The target is a bacterial methylated-DNA--protein-cysteine methyltransferase.

Target sequence: MRIQTNYYQDTFESPFGKFSIRSSEHAIEEIKFTDFQQKRTHPLIDQCKKQLEEYFNSQRFEFDLPINMNGTPFQKNVWKALCSIPFGHTVSYQSIAIQLNNHTAARAVGAANGQNPIAIIVPCHRVIGKNGSLTGYAGGIQLKQQLLNLEQSMISL

Starting minibinder sequence: EEYRPSRRRRRERRRAERYLRYIINVIRFYWRELRLFKDSGDDRVRPEYYRTFMYRLIILLIRFLRFRLRRYLRRRRERR

The two are predicted to dock like this:
């Protein structure tokens, strides 16, 4: 039996395309790379849109929003580890696996990274291949590069 | 007479505080990465990793100093 939940949702316009945002009454639950959703407003979604606007204008480096990441315990551990990667910085899949005390799990980390339910806020775009290659991203490699370029512009001289 | 910061100065102060907090968090992040590497026995001490760490830290320090210099120069003009 599935518990019926109320969902709130809206779209956010970014310089790189439209994103859908979905929340419960208590937390942001999804950000995905789609351009259509039936709007149902909530103050939490309005907060999320404001913080995303600040992020895309390079005025915000960390998000201050309640989030709920639905997944397996391993997936949640991966996603929590992603949240420690600062704006404008990247780590390898192997680095995440080591942080989780499972040094052989780099492929499984990659799979969990690709299943991230809350794009941008949980920064799966900040994990790259050990040689710097951009592999796998739910929104496509072009979007991943655009997000990284936006973030890394703060380091320019 | 009573001093009140301008709205512009308050926005600049908040931006500066946000940037400083970010720099501190980046330093903590790199310190943790080095500790995790040492504990794991991984060969992430390779020149590429070390060079990336030092480069990013230097860039962040340079950006912070540029921000502080701009604030200093702006305050000098406002005193005229």
């Amino acid at each position: 039996m599935r518990i019926q939940t109320n969902y709130y949702q809206d779209t956010f316009e970014s310089p790189f395309g439209k994103f859908s945002i979905r929340s419960s009454e208590h937390a942001i639950e999804e950000i995905k790379f789609t351009d259509f959703q039936q709007k149902r407003t909530h103050p939490l979604i309005d907060q999320c849109k404001k913080q995303l606007e600040e992020y895309f204008n390079s005025q915000r480096f960390e998000f201050d929003l309640p989030i709920n990441m639905n997944g397996t315990p391993f997936q949640k551990n991966v996603w929590k580890a992603l949240c420690s990667i600062p704006f404008g910085h990247t780590v390898s899949y192997q680095s995440i696996a080591i942080q989780l005390n499972n040094h052989t799990a780099a492929r499984a980390v990659g799979a969990a990274n690709g299943q991230n339910p809350i794009a941008i806020i949980v920064p799966c775009h900040r994990v790259i291949g050990k040689n710097g290659s951009l592999t796998g991203y739910a929104g496509g490699i072009q979007l991943k590069q655009q997000l990284l370029n936006l973030e890394q512009s703060m380091i320019s001289l | 007479e009573e001093y009140r910061p301008s709205r512009r100065r308050r926005r600049e102060r908040r931006r500066a505080e946000r940037y400083l907090r970010y720099i501190i968090n980046v330093i903590r992040f790199y310190w943790r990465e080095l500790r995790l590497f040492k504990d794991s026995g991984d060969d992430r001490v390779r020149p590429e990793y070390y060079r990336t760490f030092m480069y990013r830290l230097i860039i962040l320090l340079i950006r912070f100093l540029r921000f502080r210099l701009r604030r200093y120069l702006r305050r000098r003009r406002e005193r005229r």

All structures and outcomes here are model predictions, and none has been tested experimentally.

## Step 1

What do the binder substitutions p.Tyr22Gln and p.Phe67Tyr do to the starting design?

Prediction: Binding is essentially unchanged, so the starting design remains the current lead. In helix 1, Gln22 keeps tyrosine's contact with target Phe61 and its hydrogen bond to the Phe87 backbone, but gives up packing on Phe87 and bonding to His89. New packing, including binder Phe29 against target His89, may compensate. Position 67 makes no lasting target contact either way.

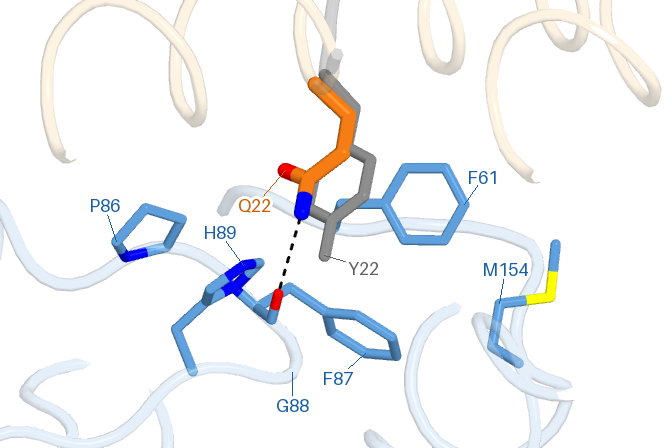
The p.Tyr22Gln site near target Phe61, Phe87 and His89, with the old side chain gray, the new one orange and target residues blue. Here and below, any dashes link polar atoms that lie close in one sampled model; a bond that most other predictions lack is treated as absent in the text.

## Step 2

How do p.Tyr19His and p.Tyr30Leu fare in helix 1?

Prediction: They finish level with the current lead and are not kept. His19 rests on target Phe61 as tyrosine does. Leu30 loses the hydrogen bond and packing with target His89, but the binder shifts and its Phe29 reaches that histidine, suggesting that Tyr30 is dispensable.

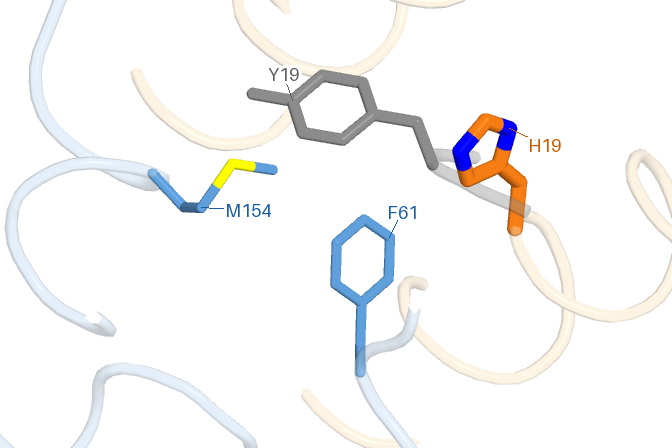
The p.Tyr19His site beside target Phe61 and Met154.

## Step 3

What follows from p.Phe29Val with p.Arg63Trp?

Prediction: A large loss is predicted, with no reliable binding arrangement. In the current lead, Phe29 covers target Pro86 and Val91, while Arg63, in helix 2, hydrogen-bonds to the backbone of target Met154 and Ser156. Valine has less reach and tryptophan lacks arginine's array of hydrogen-bond donors, so either could be responsible.

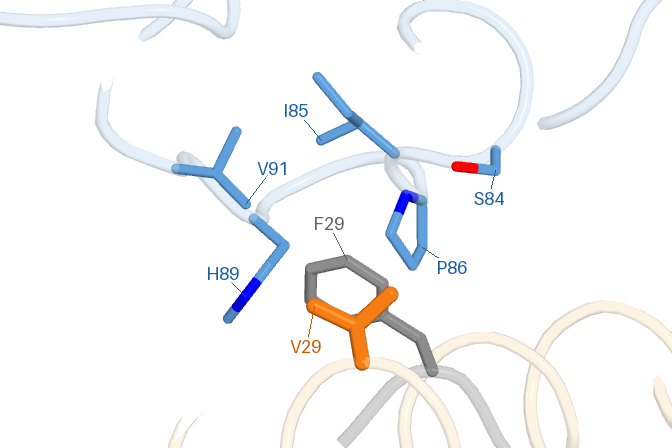
The p.Phe29Val site near target Pro86, His89 and Val91.

## Step 4

What happens with p.Tyr22Glu and p.Tyr30Gln?

Prediction: The variant comes out far behind in the prediction and cannot be placed confidently. Both tyrosines contact target His89 in the current lead, yet each is replaceable in earlier steps. A charge at binder position 22, beside target Phe61 and Phe87, may be costly, though Gln30 could contribute.

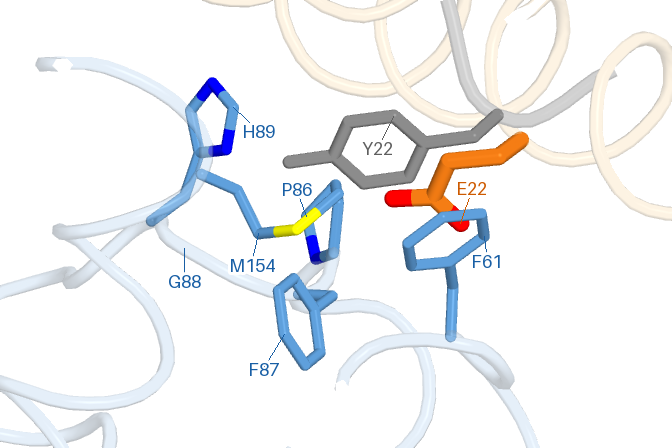
The p.Tyr22Glu site near target Phe61, Phe87 and His89.

## Step 5

What is the effect of p.Arg15Lys and p.Arg18Pro, early in helix 1?

Prediction: Modelled binding holds steady, and the current lead stays. Arg15 only grazes target Gln59, and Lys15 makes no lasting contact. Pro18 forfeits a hydrogen bond to the Gln59 backbone but removes a positive charge near target Arg60, effects that may cancel.

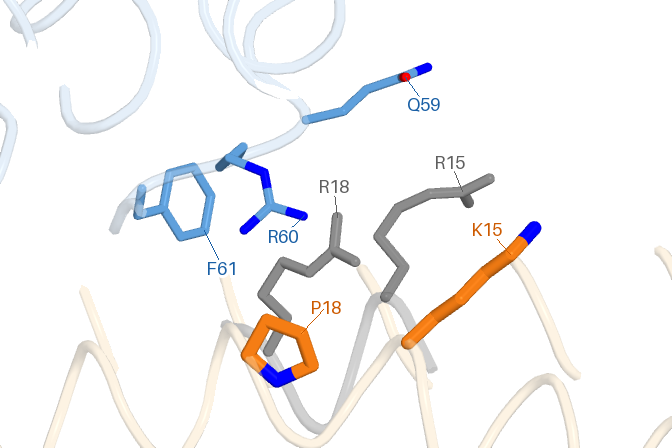
The p.Arg18Pro and p.Arg15Lys sites beside target Gln59, Arg60 and Phe61.

## Step 6

How does p.Tyr22Lys work with p.Val26Ile?

Prediction: The pair is predicted to diminish binding sharply, leaving no dependable placement. Lysine again brings charge to the position facing target Phe61 and Phe87. Isoleucine might also crowd target Pro86 and His89, where the binder's Val26 fits. These effects cannot be separated.

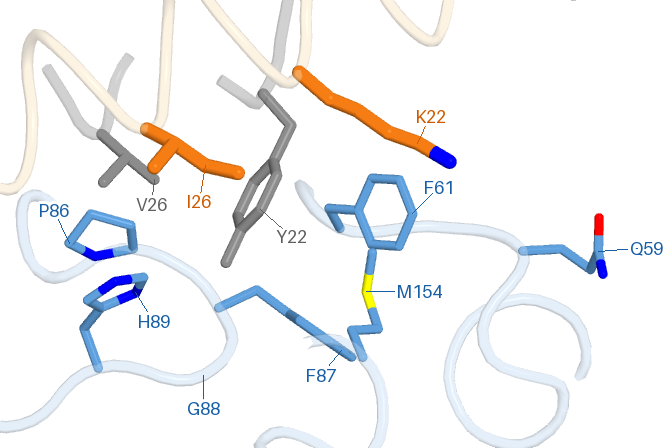
The p.Tyr22Lys and p.Val26Ile variant overlaid on the earlier design's pose, near target Phe61, Pro86, Phe87 and His89.

## Step 7

What comes of p.Arg15Lys with p.Ile62Leu?

Prediction: The result is about even, and neither substitution is adopted. Lys15 again has no steady partner. In helix 2, Leu62 loses isoleucine's contact with target Leu157, which therefore seems to matter little.

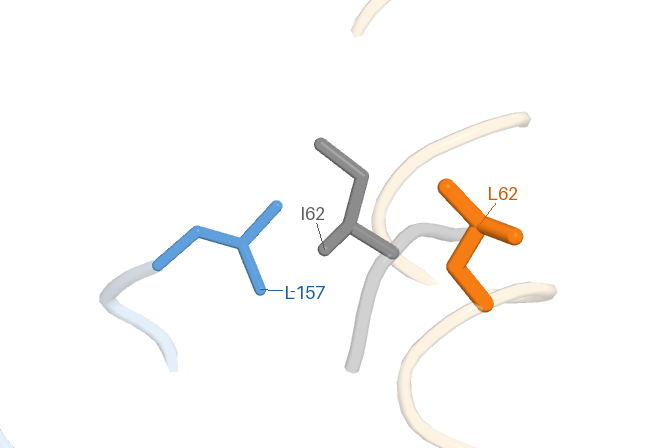
The p.Ile62Leu site near target Leu157.

## Step 8

How does p.Tyr19Leu combine with p.Tyr22Gln?

Prediction: This variant is predicted to bind far more weakly, and its position is uncertain. Both tyrosines lie against target Phe61 in the current lead. Since Gln22 is tolerated in step 1 and His19 in step 2, Phe61 may need a ring at binder position 19, at least when position 22 has none.

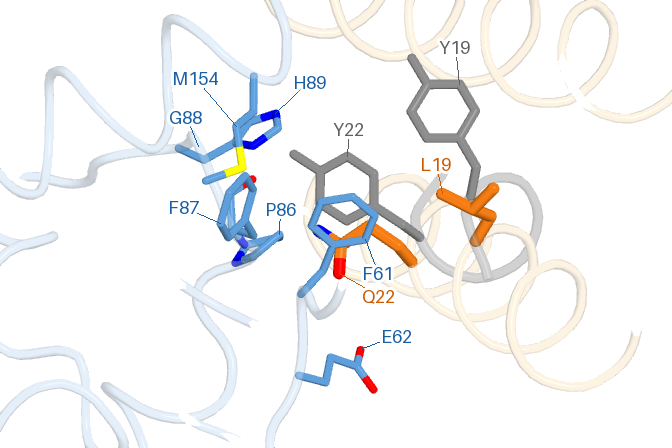
The p.Tyr22Gln and p.Tyr19Leu sites near target Phe61 and Phe87.

## Step 9

What do p.Tyr22Gln and p.Tyr49Asp do together?

Prediction: They give a large predicted gain, and both enter the current lead. Gln22 keeps its contacts with target Phe61 and the Phe87 backbone. Binder Arg18, Phe29 and Ser40 gain packing on target Arg60, His89 and Ile98, respectively, while binder Tyr30 stops packing on His89.

Much of this also happens in step 1 without a gain, which hints at a role for the binder's loop residue Asp49. However, neither it nor Tyr49 steadily touches the target, so the contacts leave the improvement largely unexplained.

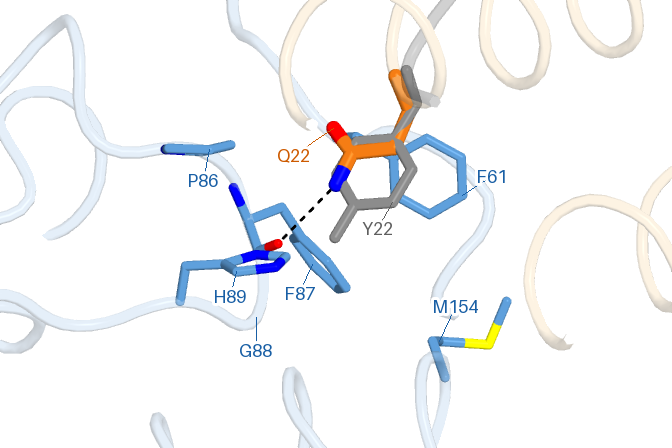
The p.Tyr22Gln site near target Phe61, Pro86, Phe87 and His89.

## Step 10

Where do p.Gln22Asp and p.Tyr55Trp leave the design?

Prediction: It falls far behind in the prediction, with no trustworthy arrangement. Aspartate is short and charged, and its side chain cannot donate a hydrogen bond to the target's Phe87 backbone as glutamine can. Binder Tyr55 only brushes target Ile155 and Leu157, though tryptophan's bulk there could also hurt.

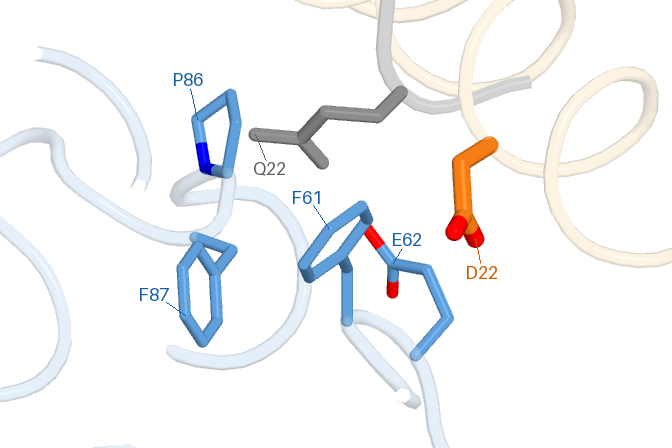
The p.Gln22Asp site near target Phe61, Glu62 and Phe87.

## Step 11

What results from p.Arg21Glu and p.Asp42Ser?

Prediction: Predicted binding drops steeply, and no convincing complex forms. Binder Arg21 makes a salt bridge with target Glu62, which glutamate would probably repel. In the binder's loop, Asp42 hydrogen-bonds to target Gln94 and touches Ile98, contacts that the smaller serine may miss.

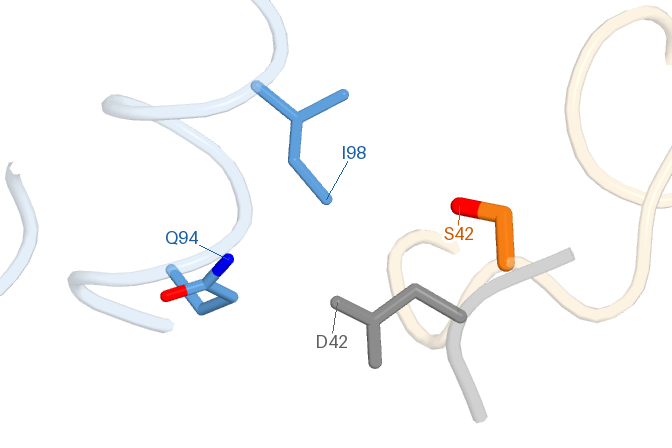
The p.Asp42Ser site near target Gln94 and Ile98, with the variant overlaid on the earlier design's pose.

## Step 12

How do p.Arg15Met and p.Leu36Ile affect the design?

Prediction: It is predicted to bind more tightly, and both substitutions join the current lead. Met15 keeps arginine's contact with target Gln59 and also reaches Phe61. Further along helix 1, Ile36 retains target Gln99 and adds Ile98. Binder Arg32 also gains a hydrogen bond to the target's Ser84 backbone. Broader hydrophobic contact plausibly helps, though neither substitution can be credited alone.

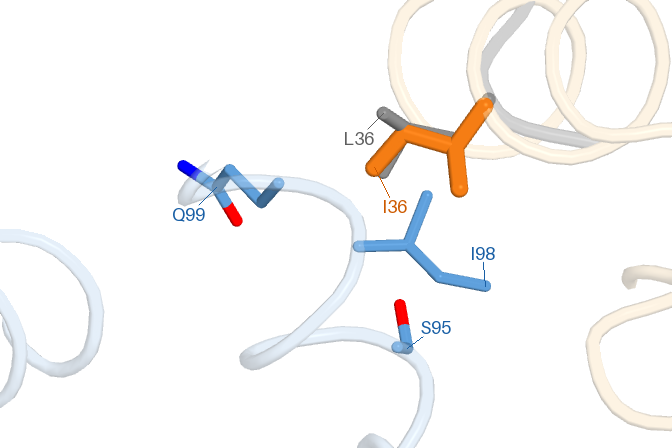
The p.Leu36Ile site beside target Ser95, Ile98 and Gln99.

## Step 13

What about p.Ile27Glu and p.Leu57Ser, one in each helix?

Prediction: They bring a large predicted loss. Neither position has a lasting target contact before or after, so the interface offers no direct explanation. Replacing hydrophobic side chains with polar ones may loosen the packing between the binder's helices.

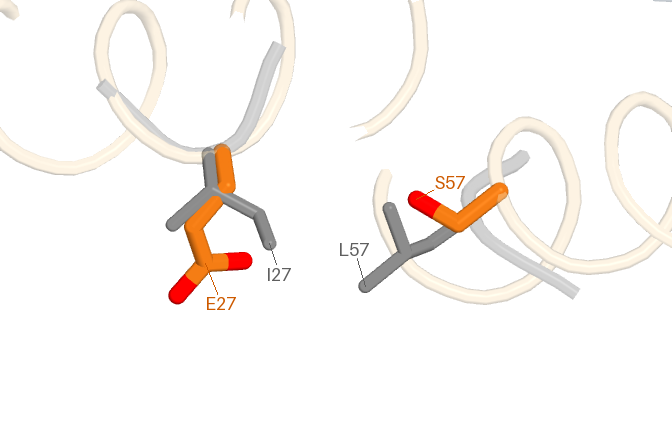
The p.Ile27Glu and p.Leu57Ser sites, with no target residue close enough to draw.

## Step 14

How do p.Asn25Arg and p.Val26Ser perform?

Prediction: Binding is predicted to be much weaker. Arg25 replaces asparagine's hydrogen bond to target Glu62 with a salt bridge and also bonds to the Cys83 backbone. Ser26 keeps valine's contact with target Pro86 but loses His89. The binder shifts, breaking its Phe29 contact with His89 and its hydrogen bonds from Arg32 to the Ser84 backbone and from Glu33 to Ser95. The new contacts apparently cannot offset this disturbance.

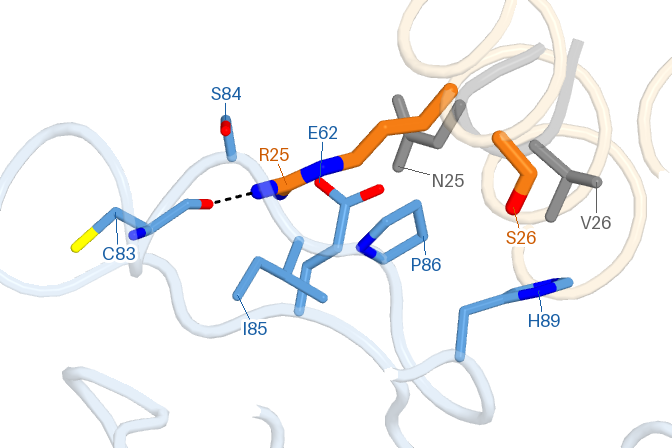
The p.Asn25Arg and p.Val26Ser sites near target Glu62, Cys83, Pro86 and His89.

## Step 15

What does swapping charges with p.Arg32Glu and p.Glu33Arg do?

Prediction: The swap comes out behind in the prediction. Arg33 still hydrogen-bonds to target Ser95, but Glu32 loses arginine's bonds to the side chain and backbone of Ser84, a likely cost. Target Ile98 also trades binder Ile36 and Ser40 for Phe37 and Asp43.

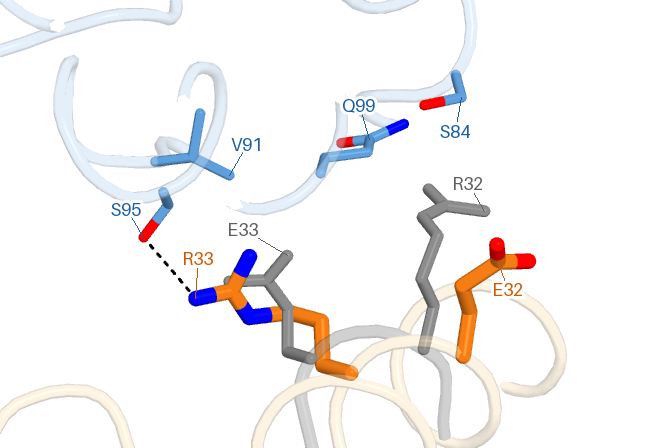
The p.Glu33Arg and p.Arg32Glu sites near target Ser84 and Ser95.

## Step 16

What changes with p.Arg56Ala and p.Leu60Phe in helix 2?

Prediction: The pair is predicted to diminish binding greatly. Both positions still touch target Ile155, but Phe60 exchanges leucine's contact with Met154 for one with Phe61. Binder Tyr19 also loses Met154, and binder Gln22 loses its bond to the Phe87 backbone. The larger ring may disturb this cluster, though Ala56 could share the blame.

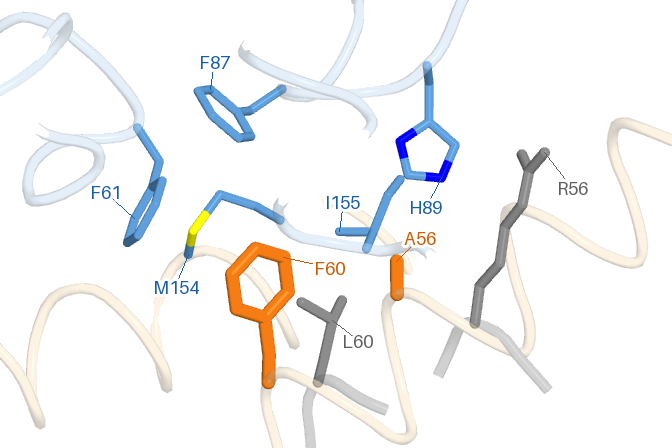
The p.Leu60Phe and p.Arg56Ala sites near target Phe61, Met154 and Ile155.

## What the target wants from a binder

The best design, from step 12, carries p.Arg15Met, p.Tyr22Gln, p.Leu36Ile and p.Tyr49Asp. It comes out far ahead of the start in the prediction, with a confidently modelled interface.

Final sequence: EEYRPSRRRRRERRMAERYLRQIINVIRFYWRELRIFKDSGDDRVRPEDYRTFMYRLIILLIRFLRFRLRRYLRRRRERR

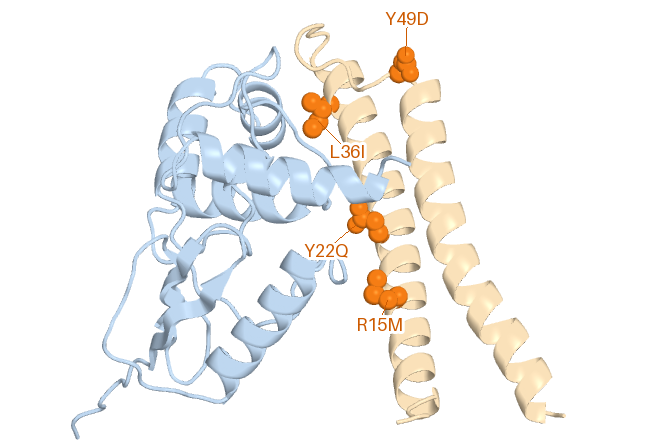
The whole final complex, with the target pale blue, the binder pale orange and side chains that differ from the start as orange spheres.

Because the substitutions come in pairs, individual preferences are inferences. The predictions favor surrounding target Phe61 with methionine at binder position 15, a ring at 19 and a neutral residue at 22 that can hydrogen-bond to the Phe87 backbone. They also favor hydrophobic cover, from binder Val26 and Phe29 on target Pro86 and His89, and from binder Ile36 on Ile98. In helix 2, Ile59 and Leu60 pack on the target's C-terminal residues while Arg63 bonds to the backbone there.

The favored polar pairings are binder Arg21 and Asn25 with target Glu62, binder Arg32 with Ser84, and binder Glu33 with Ser95. Away from the interface, the best design has Asp49 and keeps the hydrophobic Ile27 and Leu57.

The predictions argue against charge at binder position 22, acidic residues at 21 or 32, and polar residues at 27 and 57 together. Resizing Val26, shrinking Phe29 or enlarging Leu60 also looks risky.